Q: The site on this target has a single tryptophan. What does it belong to?

A: It lies in a stretch of beta strand near the end of a maltose acetyltransferase domain-containing protein from Actinomycetes. All structures and outcomes here are computed rather than measured, and real binding may differ.

Q: The target sequence is: MPDERTMRERMLAGDLYLADDPQIGADSRRALGLAHRINHTDPTDSATLRELFTELLGHYGDGAEIRPPFQCDYGYQTSFGARSFANFGLVVLDVATVTIGKDVQIGPGVQLLTATHPLEPGPRRDKWEAAEPITIATTSGWVAGSSSAPA

The starting minibinder, 65 residues long, is: MRMYRYTQTLIYVEGKHRSRAMAILTAKDRDGRTVQVVLRAIVRDYAEAERLAEEAVRRLAEALQ

Predicted starting complex, target first:
């Protein structure tokens, strides 16, 4: 079948796409506007921040907290799971999906970058881009302590 | 035999030709000190990332008594 997908559809599928597409540009401007509102909201106004993050992100779990400032490319490709926490300065370039599970702790200034680095000159002339999904999962378990001291 | 609760964070970045994984395991030892094992590897797929996490559990067990 010929590829009839829009650039947005190609990006969401993880395929090569042209980032200067008007639909993708509109998505980016939407995310920039919401992030601006987040970053200019009283940081102690938890209810407003929750509403804004819920609108911006693809998923914003119960009990989740992200301390502004926050920036992202789109927001809707980012899932931030229940009770997870991100300290100041989280950047999420969610050209591909970024999945943060439940109970994850993220320190200050973390950057989750799905976009590939700019390649040297050849590929940039055509402005094709690709991205790599990121998954962060936290679990708990039990382990027996081990003594393996040699004789 | 003492049993220790640990937290595991697995970070998986799926690449076009190769993927990367990092497993971060944290526990408190019997003295209350934080013990952390961090393993990073180039992996072929998510199954290899899960095996990296299993190796990190084994190394954590060796550091705990």
């Amino acid at each position: 079948m010929p590829d009839e997908r829009t650039m947005r559809e190609r990006m969401l599928a993880g395929d090569l796409y042209l980032a200067d597409d008007p639909q993708i540009g509109a998505d980016s401007r939407r995310a920039l506007g919401l992030a601006h509102r987040i970053n200019h909201t009283d940081p102690t106004d938890s209810a407003t921040l929750r509403e804004l993050f819920t609108e911006l992100l693809g998923h914003y779990g119960d009990g989740a907290e992200i301390r502004p400032p926050f920036q992202c490319d789109y927001g809707y490709q980012t899932s931030f799971g229940a009770r997870s926490f991100a300290n100041f300065g989280l950047v999420v370039l969610d050209v591909a999906t970024v999945t943060i599970g439940k109970d994850v702790q993220i320190g200050p200034g973390v950057q989750l970058l799905t976009a590939t680095h700019p390649l040297e000159p050849g590929p940039r002339r055509d402005k094709w881009e690709a991205a790599e999904p990121i998954t962060i999962a936290t679990t708990s378990g039990w382990v027996a302590g081990s003594s393996s001291a040699p004789a | 035999m003492r049993m220790y609760r640990y937290t595991q964070t697995l970070i998986y970045v799926e690449g076009k030709h190769r993927s990367r994984a990092m497993a971060i395991l944290t526990a408190k030892d019997r003295d209350g000190r934080t013990v952390q094992v961090v393993l990073r590897a180039i992996v072929r797929d998510y199954a290899e990332a899960e095996r990296l996490a299993e190796e990190a559990v084994r190394r954590l067990a060796e550091a705990l008594q």

How do they meet?

A: The binder's first strand runs antiparallel to the target's, pairing through backbone hydrogen bonds from target Pro133 to Gly145. Binder Met3, Arg5 and Tyr6 lie against the tryptophan, Trp142. The binder's second strand and its helix also reach the target. Each trial is compared with the parent, meaning the best design so far.

Q: What is the expected effect of changing binder Leu10 to Phe?

A: It is expected to diminish binding. Leu10, in the first strand, forms a backbone hydrogen bond with target Ala137. Phe could in principle do the same, yet the variant has no reliable placement on the target. The contacts do not explain why.

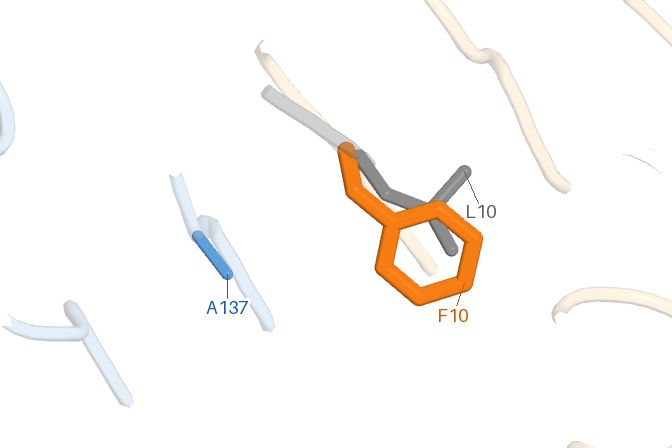
Binder Leu10 to Phe beside target Ala137, with the old side chain gray, the new one orange and the target's residues blue. Throughout, dashed lines are the polar contacts of just the one model drawn; the text goes by what most predictions agree on, which may be fewer bonds.

Q: Would Leu10 to Tyr make binding weaker or stronger than the parent's?

A: Weaker, the prediction says. The pairing with target Ala137 gives way to an uncertain arrangement. Since Phe and Tyr both fall short, an aromatic ring may fit this position poorly, with or without a hydroxyl.

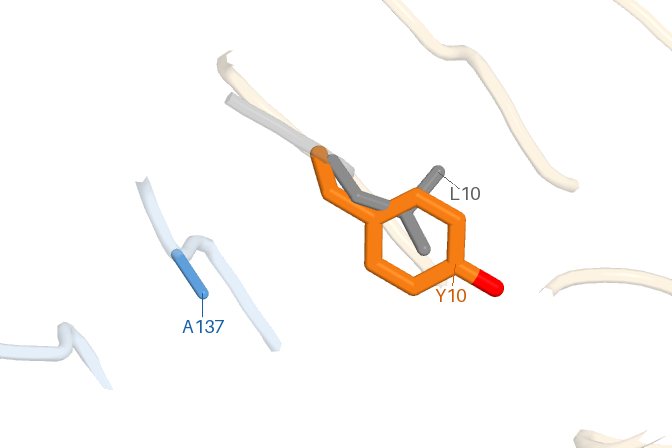
Binder Leu10 to Tyr, with target Ala137.

Q: Do Gln8 to Arg and Glu14 to Pro together tighten or loosen the modelled complex?

A: They loosen it. In the parent, these binder residues bond to the backbone of target Thr139 and Pro133, respectively; the variant cannot be placed with confidence. Proline lacks an amide hydrogen and could disturb strand pairing, but neither change is tested alone.

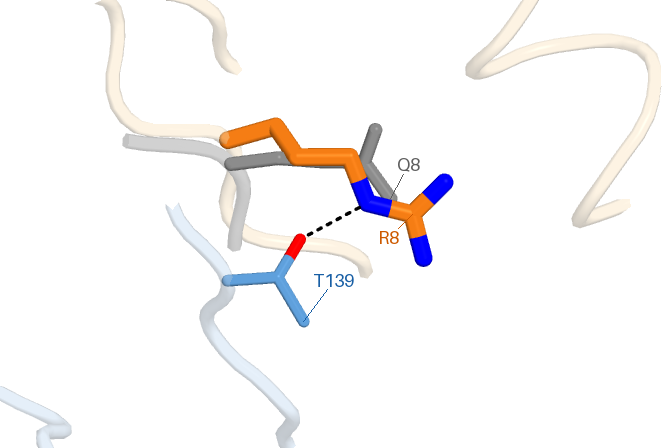
Binder Gln8 to Arg, with target Thr139.

Q: Is the Leu10 to Gly variant a stronger binder?

A: No, it is predicted to be far weaker. No dependable pose preserves the bond to target Ala137. Glycine removes the side chain and frees the backbone, so leucine may be supporting the strand with a shape that neither glycine nor the aromatic rings supply.

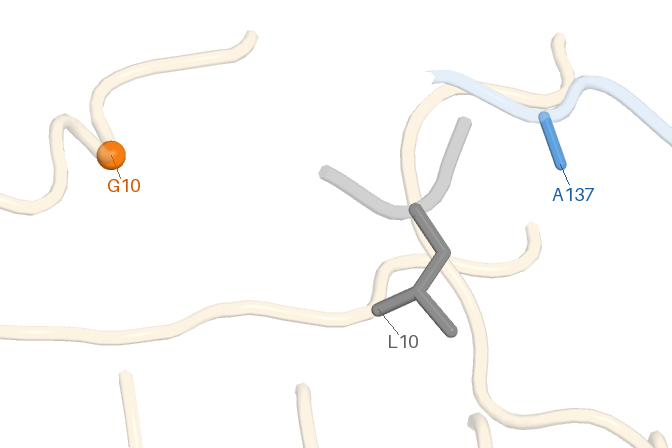
Binder Leu10 to Gly, laid onto the parent's pose beside target Ala137.

Q: How does Glu14 to Gln affect recognition of the target?

A: Predicted recognition is essentially the same. At the end of the binder's first strand, Gln keeps the backbone bond to target Pro133 and also rests against that residue. The negative charge seems dispensable, but the added contact brings no clear gain, so Glu14 stays.

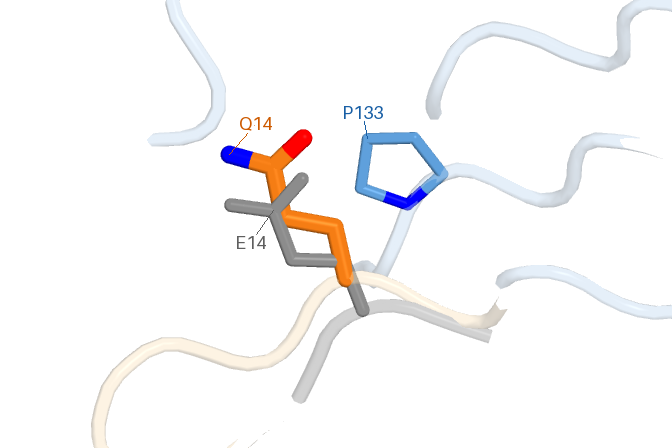
Binder Glu14 to Gln, with target Pro133.

Q: What should I expect from Tyr4 to Leu combined with Ala61 to Asn?

A: Binding is expected to diminish. Binder Tyr4 pairs with the backbone of target Val143 and lies against Gly145, while binder Ala61, in the helix, bonds to the backbone of target Ser146. The variant's position is uncertain, and either change could be responsible.

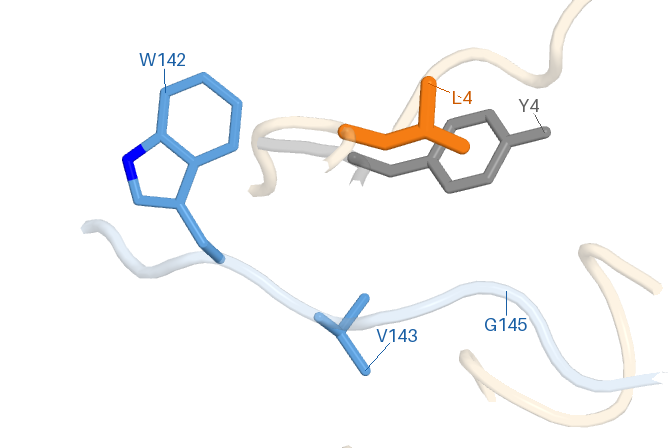
Binder Tyr4 to Leu, laid onto the parent's pose near target Trp142, Val143 and Gly145.

Q: Would the Tyr6 to His variant bind more weakly or more strongly?

A: More weakly, by prediction. Binder Tyr6 forms a backbone bond with target Gly141 and spreads across Gly141, Trp142 and Val143. With His, no convincing complex emerges. Its smaller, more polar ring probably covers this largely nonpolar patch less well.

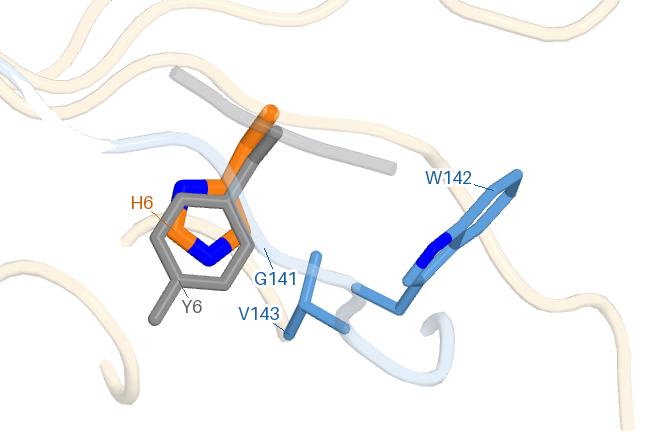
Binder Tyr6 to His, with target Gly141, Trp142 and Val143.

Q: Does Arg20 to Tyr tighten or loosen the complex?

A: It loosens the modelled complex. Arg20 reaches from the binder's second strand to form a salt bridge with target Glu132. Neutral Tyr cannot replace that charge pairing, which plausibly explains why the variant lacks a well-defined pose.

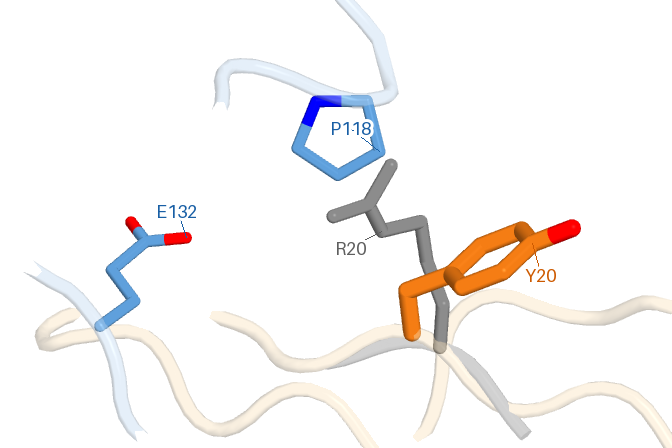
Binder Arg20 to Tyr, with target Pro118 and Glu132.

Q: Does Val57 to Trp give a stronger binder?

A: No, the prediction is for a weaker one. Val57, on the binder's helix, nestles against target Val143. With Trp the docking becomes doubtful, perhaps because the bulky indole crowds a space suited to a small hydrophobic group.

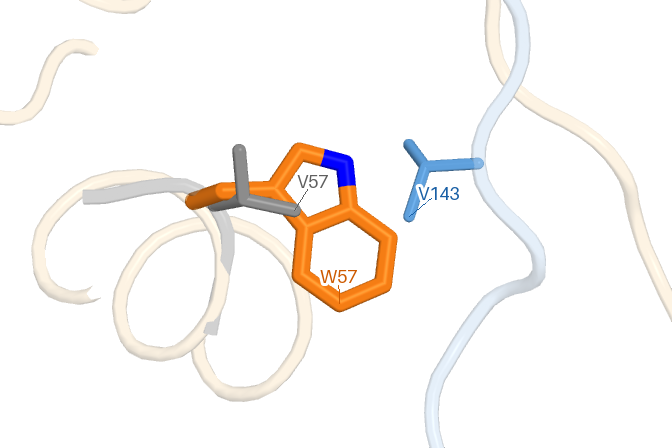
Binder Val57 to Trp, with target Val143.

Q: What does Ala61 to Glu do to recognition?

A: It looks about the same in the model. The backbone bond to target Ser146 goes, while binder Glu61 and Leu60 both come against target Val143. The loss and gains may cancel, and the starting design remains the parent.

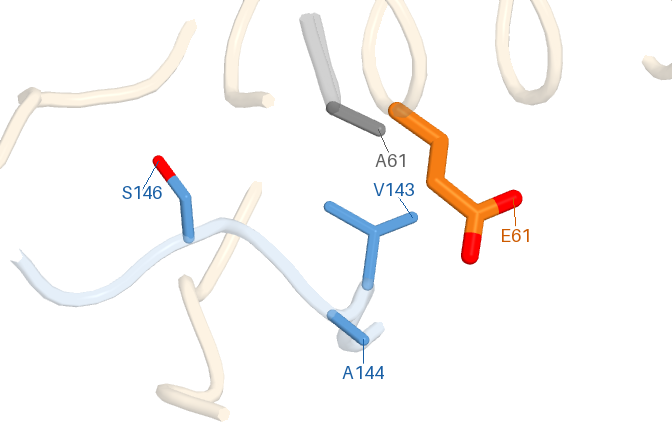
Binder Ala61 to Glu, with target Val143, Ala144 and Ser146.

Q: What is the expected effect of Met3 to Val with Arg20 to Asn?

A: They are expected to reduce binding. Binder Met3 lies across target Trp142, Val143 and Ala144, whereas the variant has no trustworthy placement. Val has less reach, and Asn, like Tyr earlier, cannot form the salt bridge to target Glu132. Their separate shares are unknown.

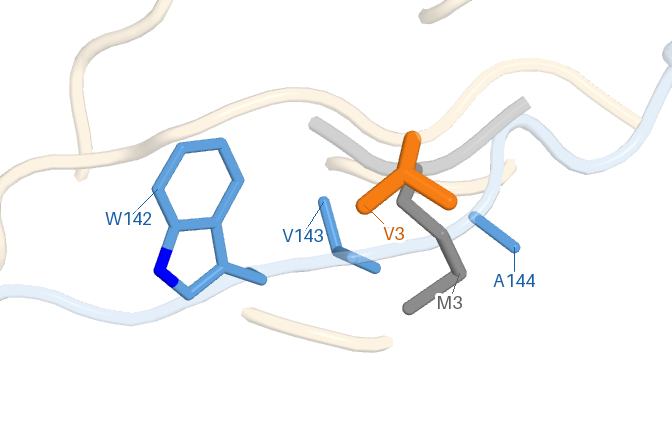
Binder Met3 to Val, with target Trp142, Val143 and Ala144.

Q: Would Arg5 to Glu with Gln65 to Arg make binding weaker or stronger?

A: Stronger, according to the prediction, and both changes enter the parent. Binder Glu5 leans on target Trp142, as Arg did. At the binder's tail, Gln65 grazes target Gly145 and Ser146, while Arg65 brushes only Ser146. Such similar contacts do not explain the gain. The redistributed charge might help, but neither change can take the credit alone.

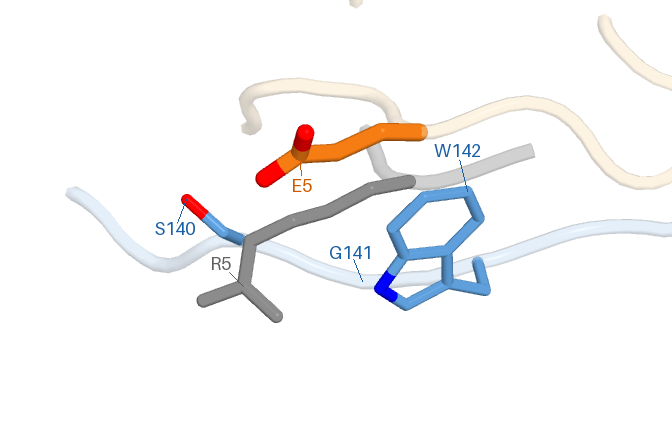
Binder Arg5 to Glu, with target Ser140, Gly141 and Trp142.

Q: In the model, does Ala61 to Gly tighten or loosen the complex?

A: It tightens the modelled complex, so Gly61 is carried forward. The backbone bond to target Ser146 persists, and far along the interface binder Val13 regains a contact with target Glu132 seen in the starting design. Removing a methyl group may let the helix end settle more comfortably, though Glu was tolerated here, so size is not the whole story.

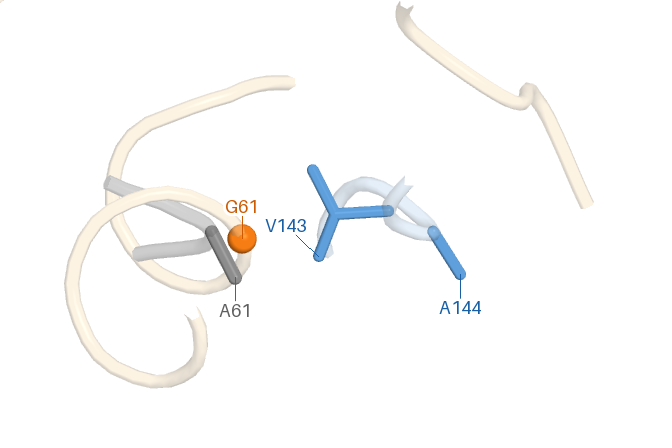
Binder Ala61 to Gly, with target Val143 and Ala144.

Q: Is the Gln8 to Tyr variant a stronger binder?

A: Yes, it is predicted to be stronger, and it becomes the parent. Tyr keeps the backbone bond to target Thr139 and adds packing against it. Nearby, binder Tyr6 now touches target Ser140, and binder Thr7 hydrogen bonds to that serine. Tyrosine suits beta strands and offers a broad surface, which may help the middle of the pairing close up.

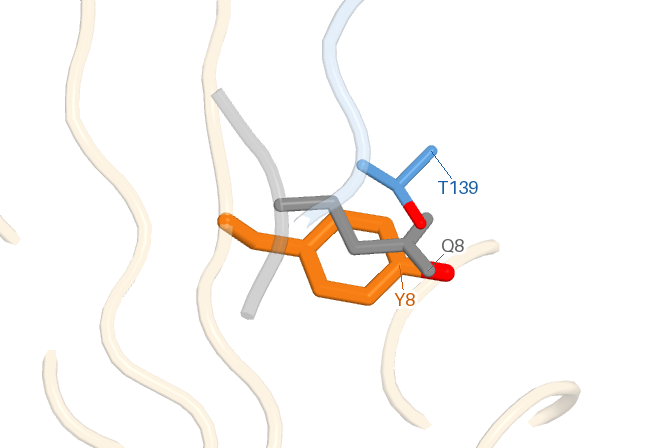
Binder Gln8 to Tyr, with target Thr139.

Q: How does Met3 to Leu affect recognition?

A: Modelled recognition is essentially unchanged, so Met3 stays. Leu still touches target Ala144 but gives up methionine's contacts with target Trp142 and Val143. Those contacts appear dispensable, at least in this parent.

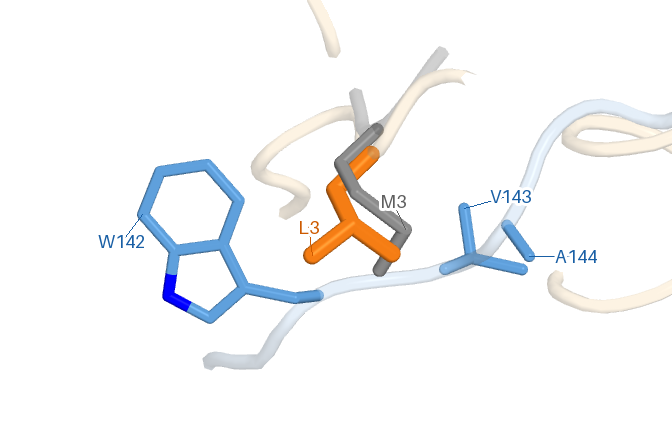
Binder Met3 to Leu, with target Trp142, Val143 and Ala144.

Q: What should I expect from Arg2 to Glu together with Leu10 to Phe?

A: Binding is expected to fall sharply. Arg2, in the binder's opening loop, bonds to the backbone of target Gly145, and binder Leu10 to that of target Ala137. The variant cannot be docked reliably. Phe10 was already unfavorable in an earlier parent; the charge reversal may add to the damage, but it is not tested alone.

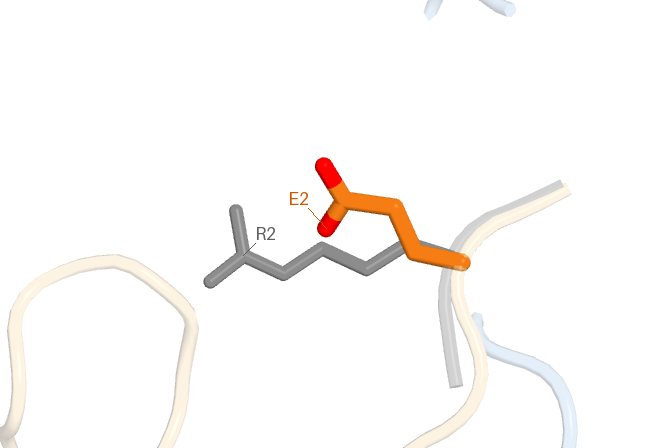
Binder Arg2 to Glu, with no target residue close enough to be drawn.

Q: Would Tyr4 to Ile with Tyr12 to Phe bind more weakly or more strongly?

A: Probably neither; predicted binding is roughly equal, and the parent is kept. Binder Ile4 retains the backbone bond to target Val143 and the contact with Gly145. Binder Phe12, like the parent's Tyr12, pairs with target Thr135 and rests against it. Both replacements suit strands, and neither tyrosine hydroxyl seems essential.

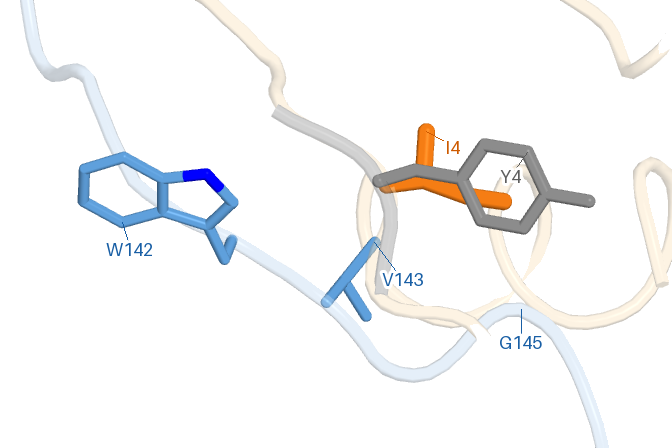
Binder Tyr4 to Ile, with target Trp142, Val143 and Gly145.

Q: Which design is best overall?

A: The one carrying Arg5 to Glu, Gln8 to Tyr, Ala61 to Gly and Gln65 to Arg. It is predicted to bind far better than the start, with a confidently modelled interface.

Its sequence is: MRMYEYTYTLIYVEGKHRSRAMAILTAKDRDGRTVQVVLRAIVRDYAEAERLAEEAVRRLGEALR

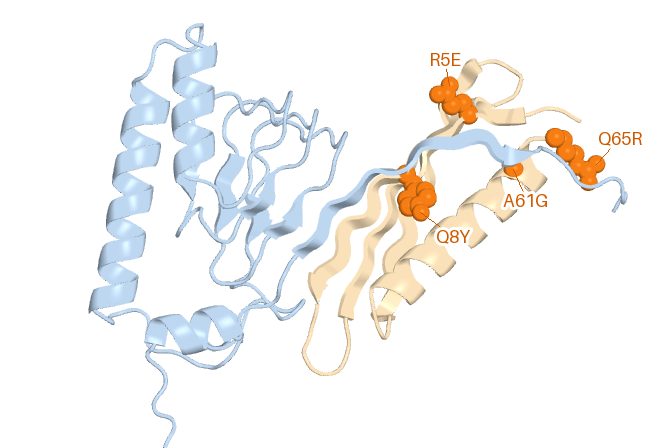
The whole final complex, with the target pale blue, the binder pale orange and side chains that differ from the start as orange spheres.

Q: What does this target want from a binder?

A: The predictions favor a long backbone pairing, carried by the even-numbered binder residues from 2 to 14 along target Gly145 back to Pro133. On that framework they favor binder Tyr6 over the patch around target Trp142, binder Tyr8 against target Thr139, leucine at binder position 10, and a positive Arg20 opposite target Glu132. In the binder's helix, they favor compact, hydrophobic Val57 against target Val143 and glycine at 61 beside target Ser146. Binder Glu5 and Arg65 are supported only as a pair.

There is room for variation in the binder: Leu3, Gln14, and Ile4 together with Phe12 are all tolerated. The predictions argue against glycine or the aromatics Phe and Tyr at 10, histidine at 6, tryptophan at 57 and losing the charge at 20. Proline within the pairing strand also deserves caution, though that rests on chemistry and a combined change.